# Mutating a minibinder against tetratricopeptide repeat protein 28

The starting design is a 66-residue minibinder that lays its second and third helices against a largely helical site on tetratricopeptide repeat protein 28 from Rotaria magnacalcarata.

Target sequence: MGDYTAALKALQNAYKIQEKTFQEGNQAFASTFSLYGRVYRSLKEYSKALSYFEKCLAIDRKALPEKHPHLGIRYSNIGDVHRLMGDYERALAFHQKALNIQENVKCNPLERATTYMNLGETYREMKDYTTALTYYQK

Starting binder: MKELFESFLKAAEKAKSPIDIIIIYSMFLTVVYKKSKSSSDFKEFEKYYQEVMKEFEFIVDEKERQ

Predicted starting complex, target first:
């Protein structure tokens, strides 16, 4: 069984350590915010999950080139939460942003395959099975 | 310090759940902070342990996909 209370307490401790040293928005917070987002996504608290993943994106966008693979990861996280919320238009938009990075820079082929599957899953949930199938075949 | 980081990453890779990996992540930061002489020492190691912290993100992601 997942003990999400323990995870949140652990993340609060990590955040307190970083807060003593760094100003808000510092890159040091990105991994801690990413883990917060994952916990709230698992708890189905999607608004909180989005808030933390968007904080990650804002940090990484300032620190990294526009087409850095880490930005693709942040876009995929946000798209995944939107899919879980049923906001398929936004889910597709964010997964397409991830794909655009992965097609224009050298990246792990599994990352691109994962993005194709995420797009297919989103179209399947929209009941556009023809489009979903085209992405699953890529 | 490298040996410490590798030990925490190895523990995270052996963990059975994403929850445990997040707990190990918090323990990692606590230990690094305590081994620093001051907050400015902790800040001086920032780039090094940030790379380790990103590895924790990847390990959690992999466990969630299993």
């Amino acid at each position: 069984m997942g003990d999400y209370t323990a995870a949140l307490k652990a993340l609060q401790n990590a955040y307190k350590i970083q807060e003593k040293t760094f100003q808000e928005g510092n890159q040091a917070f990105a991994s801690t915010f990413s883990l917060y987002g994952r916990v709230y996504r698992s708890l189905k608290e999607y608004s909180k999950a989005l808030s933390y993943f968007e904080k990650c994106l804002a940090i990484d966008r300032k620190a990294l080139p526009e087409k850095h693979p880490h930005l693709g990861i942040r876009y995929s996280n946000i798209g995944d939460v939107h899919r879980l919320m049923g906001d398929y238009e936004r889910a597709l938009a964010f997964h397409q942003k991830a794909l655009n990075i992965q097609e224009n820079v050298k990246c792990n082929p599994l990352e691109r395959a994962t993005t194709y599957m995420n797009l297919g899953e989103t179209y399947r949930e929209m009941k556009d099975y023809t489009t979903a199938l085209t992405y699953y075949q890529k | 310090m490298k040996e410490l980081f590798e030990s925490f990453l190895k523990a995270a890779e052996k963990a059975k759940s994403p929850i445990d990996i997040i707990i190990i992540y918090s323990m990692f930061l606590t230990v690094v902070y305590k081994k620093s002489k001051s907050s400015s020492d902790f800040k001086e190691f920032e780039k090094y342990y940030q790379e380790v912290m990103k590895e924790f993100e990847f390990i959690v992601d992999e466990k969630e996909r299993q």

The second helix covers a stretch of the target rich in alanine and leucine, while the third runs past serines and arginines. All structures and outcomes here come from computer prediction, not measurement. Each step mutates the incumbent, the best binder so far.

## Step 1: p.Lys54Phe

Problem: Binder Lys54 rests against target His70, near the like charge of Arg74. What does phenylalanine do here?

Solution: Predicted binding is stronger, and Phe54 is carried forward. The ring touches target His70 and Ile73, probably replacing charge repulsion with useful packing.

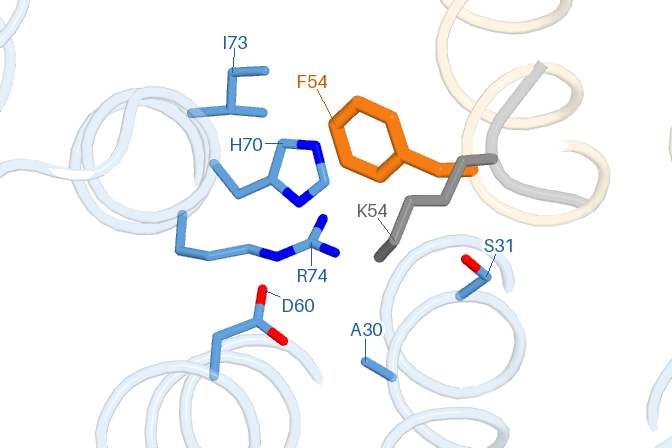
Binder p.Lys54Phe near target His70, Ile73 and Arg74, with the old side chain gray, the new one orange and target residues blue. Throughout, dashed lines are the polar contacts of just the one model drawn; the discussion ignores those that don't recur across predictions.

## Step 2: p.Gln50Glu/p.Phe54Gly

Problem: Binder Gln50 grazes target Asn26, Gln27 and Ala28, while Phe54 meets His70 and Ile73. How do glutamate and glycine compare?

Solution: The pair ranks worse and is dropped. Both new residues only brush the target. Losing the ring is a plausible cause, though Glu50 may contribute.

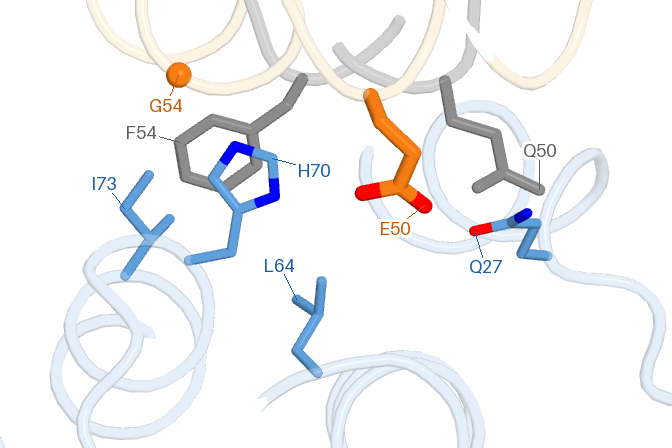
Binder p.Gln50Glu/p.Phe54Gly near target Gln27, His70 and Ile73, with the old binder laid onto the new pose.

## Step 3: p.Leu29Val/p.Tyr33Phe

Problem: Binder Leu29 contacts target Ala14 and Gln18, and Tyr33 contacts Ile17. What follows from trimming both?

Solution: Predicted binding is about the same, so the incumbent stays. Val29 adds target Ile17 and Phe33 adds Thr21, suggesting that similar nonpolar shapes serve equally well.

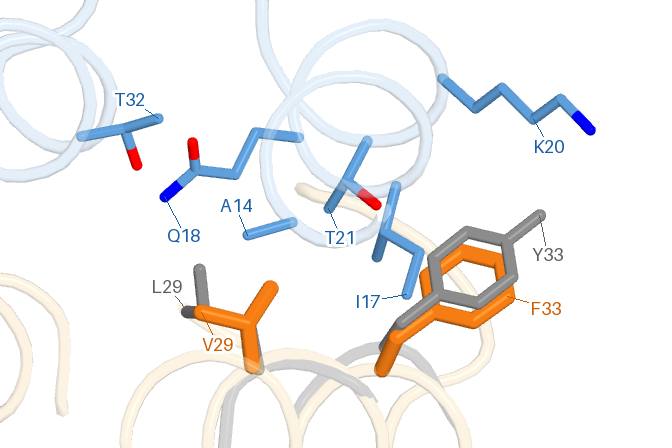
Binder p.Leu29Val/p.Tyr33Phe beside target Ala14, Ile17, Gln18 and Thr21.

## Step 4: p.Tyr25Asp/p.Phe58Glu

Problem: Binder Tyr25 nestles among target Leu11, Ala14, Ser31, Thr32 and Leu35, hydrogen-bonding to Thr32. Binder Phe58 has no lasting contact. How do two acids fare?

Solution: They are predicted to weaken binding greatly and are discarded. Asp25 merely skims target Leu35, and Glu58 stays unengaged. A short, charged side chain probably cannot fill the tyrosine's largely nonpolar pocket.

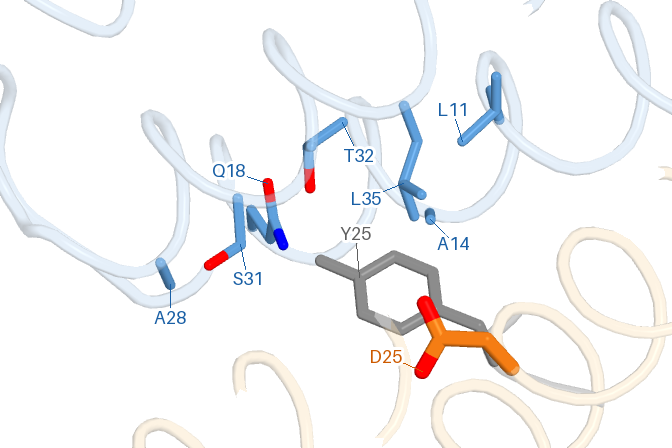
Binder p.Tyr25Asp among target Leu11, Ala14, Thr32 and Leu35.

## Step 5: p.Asp61Glu

Problem: Binder Asp61 forms a salt bridge with target Arg38. Does a longer acid matter?

Solution: The ranking is essentially unchanged, and Asp61 remains. Glu61 makes the same bridge, so either length appears to fit.

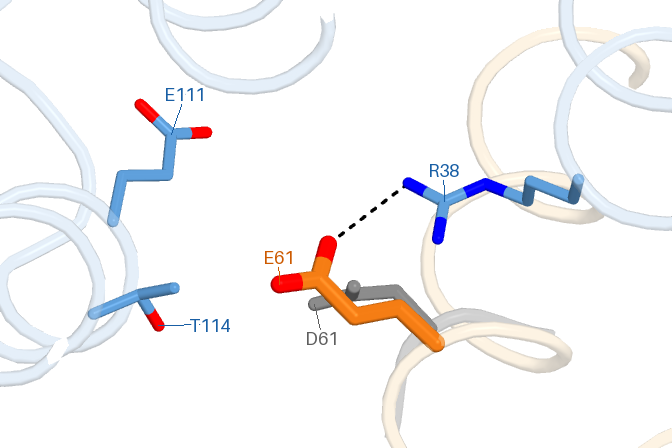
Binder p.Asp61Glu beside target Arg38.

## Step 6: p.Ser26Tyr/p.Glu57Asn

Problem: Binder Ser26 hydrogen-bonds to target Asn13 and the Ala10 backbone. Binder Glu57 bonds to target Ser31 and Ser34 and pairs with Arg74. What happens with tyrosine and asparagine?

Solution: Predicted binding is far weaker, and neither is kept. Tyr26 leans on target Asn13 and Ala14 without the serine's hydrogen bonds. Asn57 bonds to target Ser34, Arg38 and the Ser31 backbone but lacks the salt bridge. Either loss could be responsible.

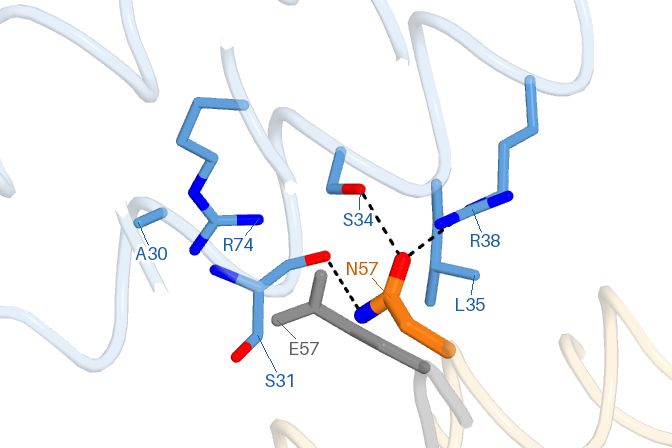
Binder p.Glu57Asn near target Ser31, Ser34, Arg38 and Arg74.

## Step 7: p.Tyr49Ile/p.Phe58Gln

Problem: Binder Tyr49 lies against target Phe22, while Phe58 has no steady partner. What comes of replacing both rings?

Solution: This variant ranks better and becomes the incumbent. Ile49 only grazes target Phe22, and Gln58 brushes Ile73, which explains little. Binder Glu46 and Gln50 gain hydrogen bonds to target Asn26, so the benefit may be indirect.

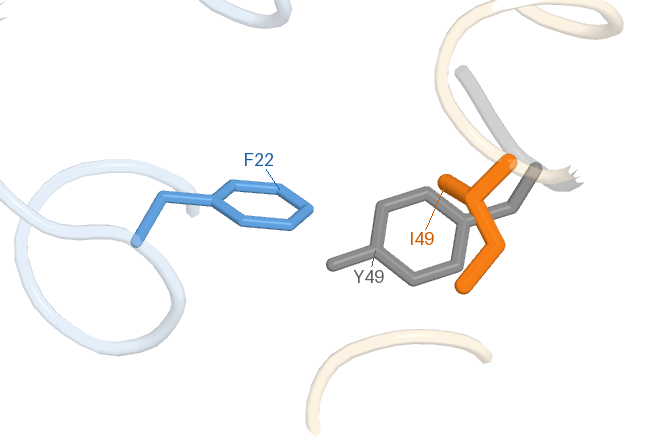
Binder p.Tyr49Ile beside target Phe22.

## Step 8: p.Ile22Tyr/p.Glu46Asn

Problem: Binder Ile22 touches target Ala7 and Leu11. Binder Glu46 touches target Phe22 and bonds to Asn26. How do tyrosine and asparagine perform?

Solution: They are predicted to weaken binding, so the incumbent stands. Tyr22 additionally reaches target Leu35 and Val39, but Asn46 hardly meets Phe22, and both hydrogen bonds to Asn26 vanish. That loss, or crowding by the ring, may outweigh the added contact.

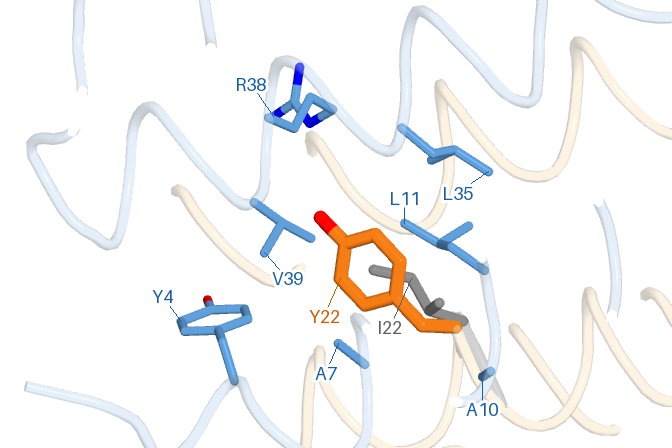
Binder p.Ile22Tyr among target Ala7, Leu11, Leu35 and Val39.

## Step 9: p.Ile19Val

Problem: Binder Ile19 sits against target Asp3, Tyr4 and Ala7. Does one carbon fewer matter?

Solution: Predicted binding holds level, and Ile19 stays. Valine reaches the same residues, so the extra carbon seems dispensable.

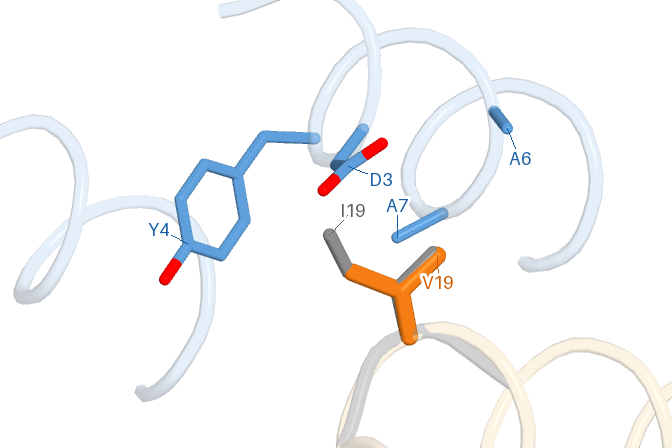
Binder p.Ile19Val beside target Asp3, Tyr4 and Ala7.

## Step 10: p.Ile23Leu/p.Glu57Gln

Problem: Binder Ile23 skims target Ala6 and Ala10, and Glu57 engages Ser31, Ser34 and Arg74. What do two shape-conserving mutations do?

Solution: The pair ranks far worse and is rejected. Leu23 settles against target Ala6. Gln57 hydrogen-bonds to all three former partners but forms no salt bridge, and binder Glu64 loses its bridge to target Arg38. The missing charge is the likeliest cause, though it is not tested alone.

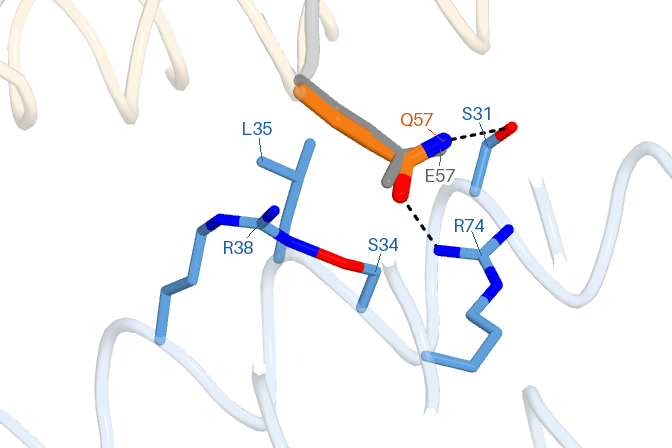
Binder p.Glu57Gln near target Ser31, Ser34 and Arg74.

## Step 11: p.Glu64Asp

Problem: Binder Glu64 forms salt bridges with target Arg38 and Arg41. How does a shorter acid compare?

Solution: Predicted binding is weaker, so Glu64 remains. Aspartate keeps only the bridge to target Arg41, apparently lacking the reach to span both arginines.

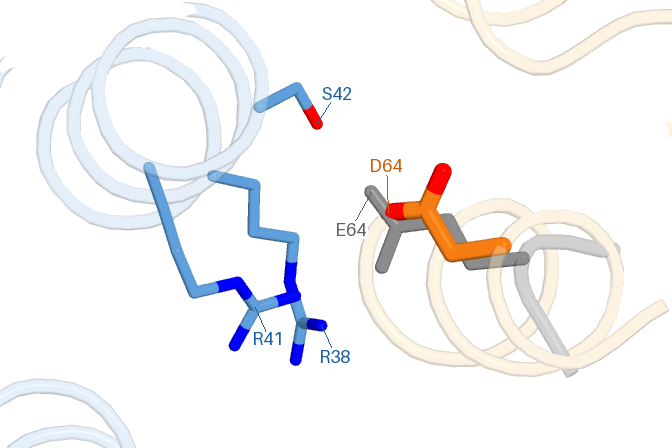
Binder p.Glu64Asp beside target Arg38 and Arg41.

## Step 12: p.Glu46Leu/p.Glu57Gly

Problem: Binder Glu46 meets target Phe22 and Asn26, while Glu57 meets Ser31, Ser34 and Arg74. What do leucine and glycine bring?

Solution: They are predicted to weaken binding sharply and are set aside. Leu46 retains target Phe22 but not Asn26, and Gly57 offers only a backbone hydrogen bond to Arg38. Losing Glu57's charge again seems costly, and glycine may also loosen the helix.

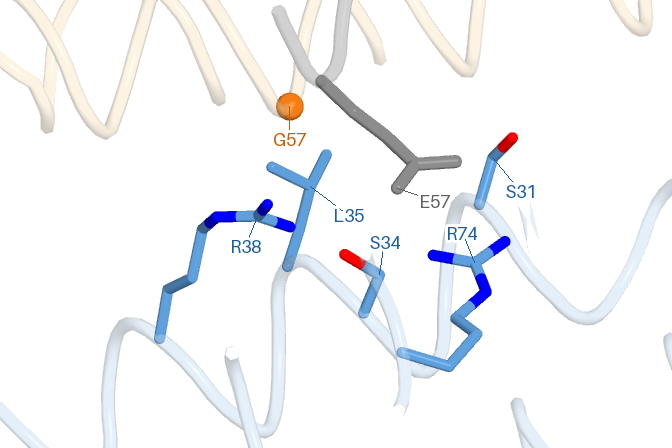
Binder p.Glu57Gly near target Ser31, Ser34, Arg38 and Arg74.

## Step 13: p.Tyr25Glu/p.Glu64Phe

Problem: Binder Tyr25 fills the pocket around target Leu11, Thr32 and Leu35, and Glu64 bridges Arg38 and Arg41. What if ring and acid trade places?

Solution: The variant ranks far worse, and the incumbent holds. No reliable bound arrangement emerges, so new contacts cannot be assigned. Plausibly, an acid suits the nonpolar pocket as poorly as a ring replaces the salt bridges.

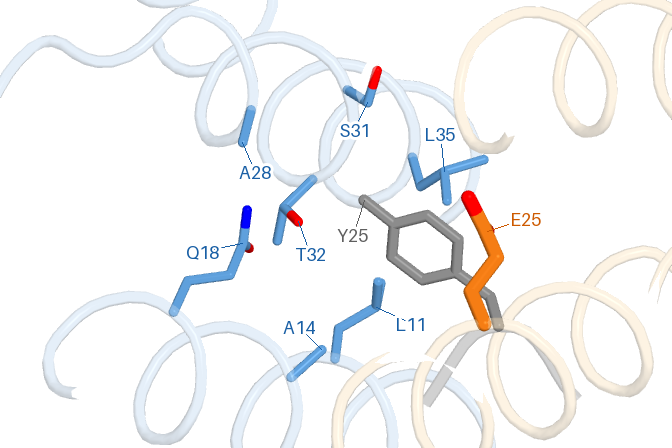
Binder p.Tyr25Glu near target Leu11, Thr32 and Leu35, with the variant laid onto the earlier design's pose.

## Step 14: p.Ser36Asp/p.Arg65Leu

Problem: Binder Ser36 and Arg65 lightly touch target Thr21 and Thr114, respectively. How do aspartate and leucine fare?

Solution: Predicted binding weakens, and both are dropped. Neither holds a steady contact. Nearby packing rearranges and binder Glu46 loses its bond to target Asn26, but the cause is unclear.

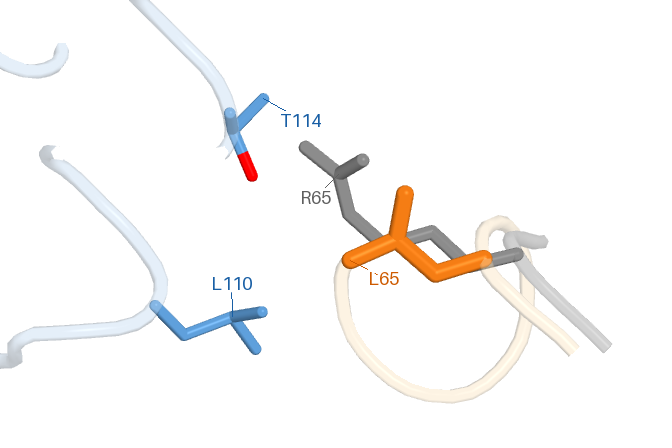
Binder p.Arg65Leu near target Leu110 and Thr114.

## Step 15: p.Leu29Ala/p.Glu55Met

Problem: Binder Leu29 contacts target Ala14 and Gln18, while Glu55 has no regular partner. What do alanine and methionine change?

Solution: Together they are predicted to strengthen binding and are carried forward. Ala29 keeps target Ala14, and Met55 makes no steady contact. Binder Tyr25 gains a hydrogen bond to target Gln18, while binder Val32 and Tyr33 reach target Phe22 and Thr21, respectively. Alanine may let the helix settle closer, though credit belongs to the pair.

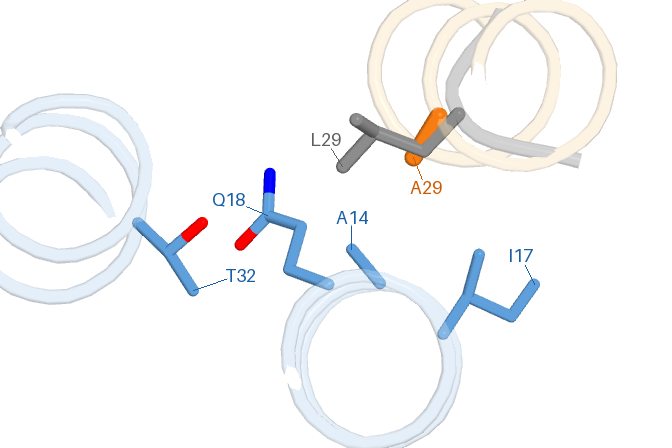
Binder p.Leu29Ala beside target Ala14, Ile17 and Gln18.

## Step 16: p.Phe54Tyr/p.Asp61Leu

Problem: Binder Phe54 lies against target His70, Ile73 and Arg74, and Asp61 pairs with Arg38. What do tyrosine and leucine do?

Solution: The ranking stays about level, and neither is adopted. Tyr54 keeps the ring's contacts and hydrogen-bonds to target Glu111, while Leu61 touches Arg38, Leu110 and Glu111. These gains may offset the lost salt bridge.

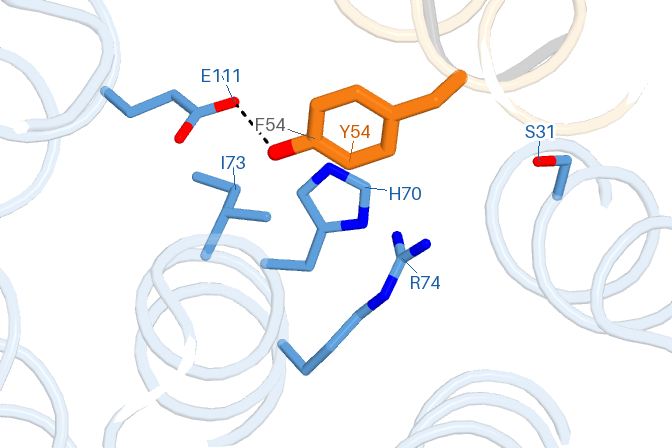
Binder p.Phe54Tyr near target His70, Ile73, Arg74 and Glu111.

## Step 17: p.Lys47Glu/p.Glu51Asp

Problem: Binder Lys47 has no stable contact, and Glu51 brushes target His70. What is the effect of glutamate and aspartate?

Solution: Predicted binding is much the same, so the incumbent remains. Neither acid engages the target steadily, which probably explains the indifference.

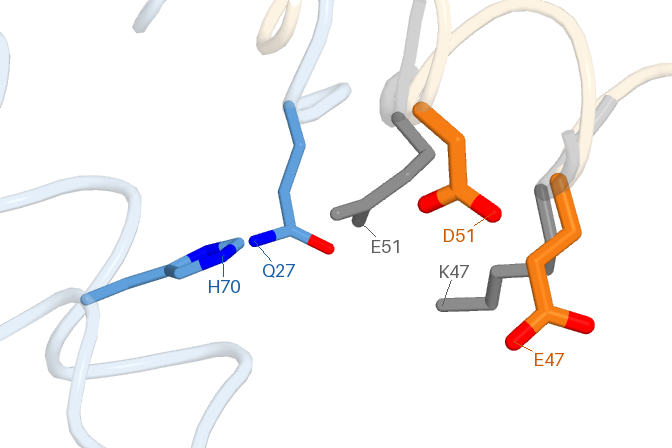
Binder p.Lys47Glu/p.Glu51Asp near target Gln27 and His70.

## The resulting design

The best design carries p.Leu29Ala/p.Tyr49Ile/p.Lys54Phe/p.Glu55Met/p.Phe58Gln. It ranks far better than the start, and its interface is predicted with confidence.

Final binder: MKELFESFLKAAEKAKSPIDIIIIYSMFATVVYKKSKSSSDFKEFEKYIQEVMFMFEQIVDEKERQ

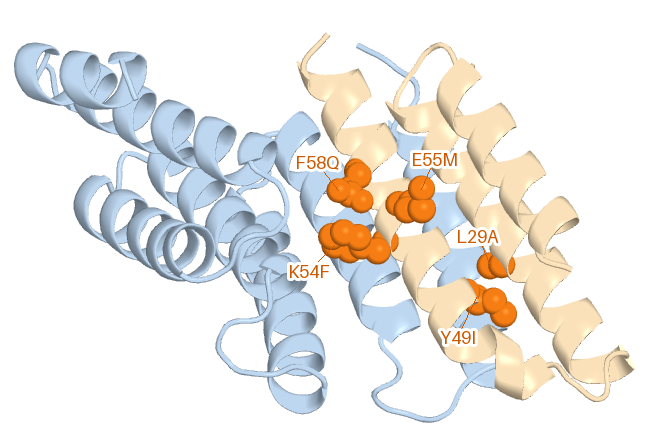
The final complex, with the target pale blue, the binder pale orange and side chains that differ from the start as orange spheres.

## What this target wants

On the binder's second helix, the predictions favor Tyr25 in the pocket formed by target Leu11, Ala14, Thr32 and Leu35. Around it they favor branched nonpolar residues at binder positions 19 and 22, a hydrogen-bonding serine at 26 and a ring at 33. Alanine at 29 is favored in combination with Met55.

On the third helix, they favor an aromatic ring at 54 against target His70 and Ile73, Glu57 facing target Ser31, Ser34 and Arg74, and Glu64 spanning target Arg38 and Arg41. Binder Glu46 and Gln50, accompanied by Ile49 and Gln58, add hydrogen bonds to target Asn26. Binder positions 47, 51 and 61 appear more tolerant.

The predictions argue against an acid at 25, lysine or glycine at 54, an uncharged residue at 57 and a shorter acid at 64. Of these, only lysine at 54 and aspartate at 64 are judged through single mutations, so the other cautions are inferences from pairs.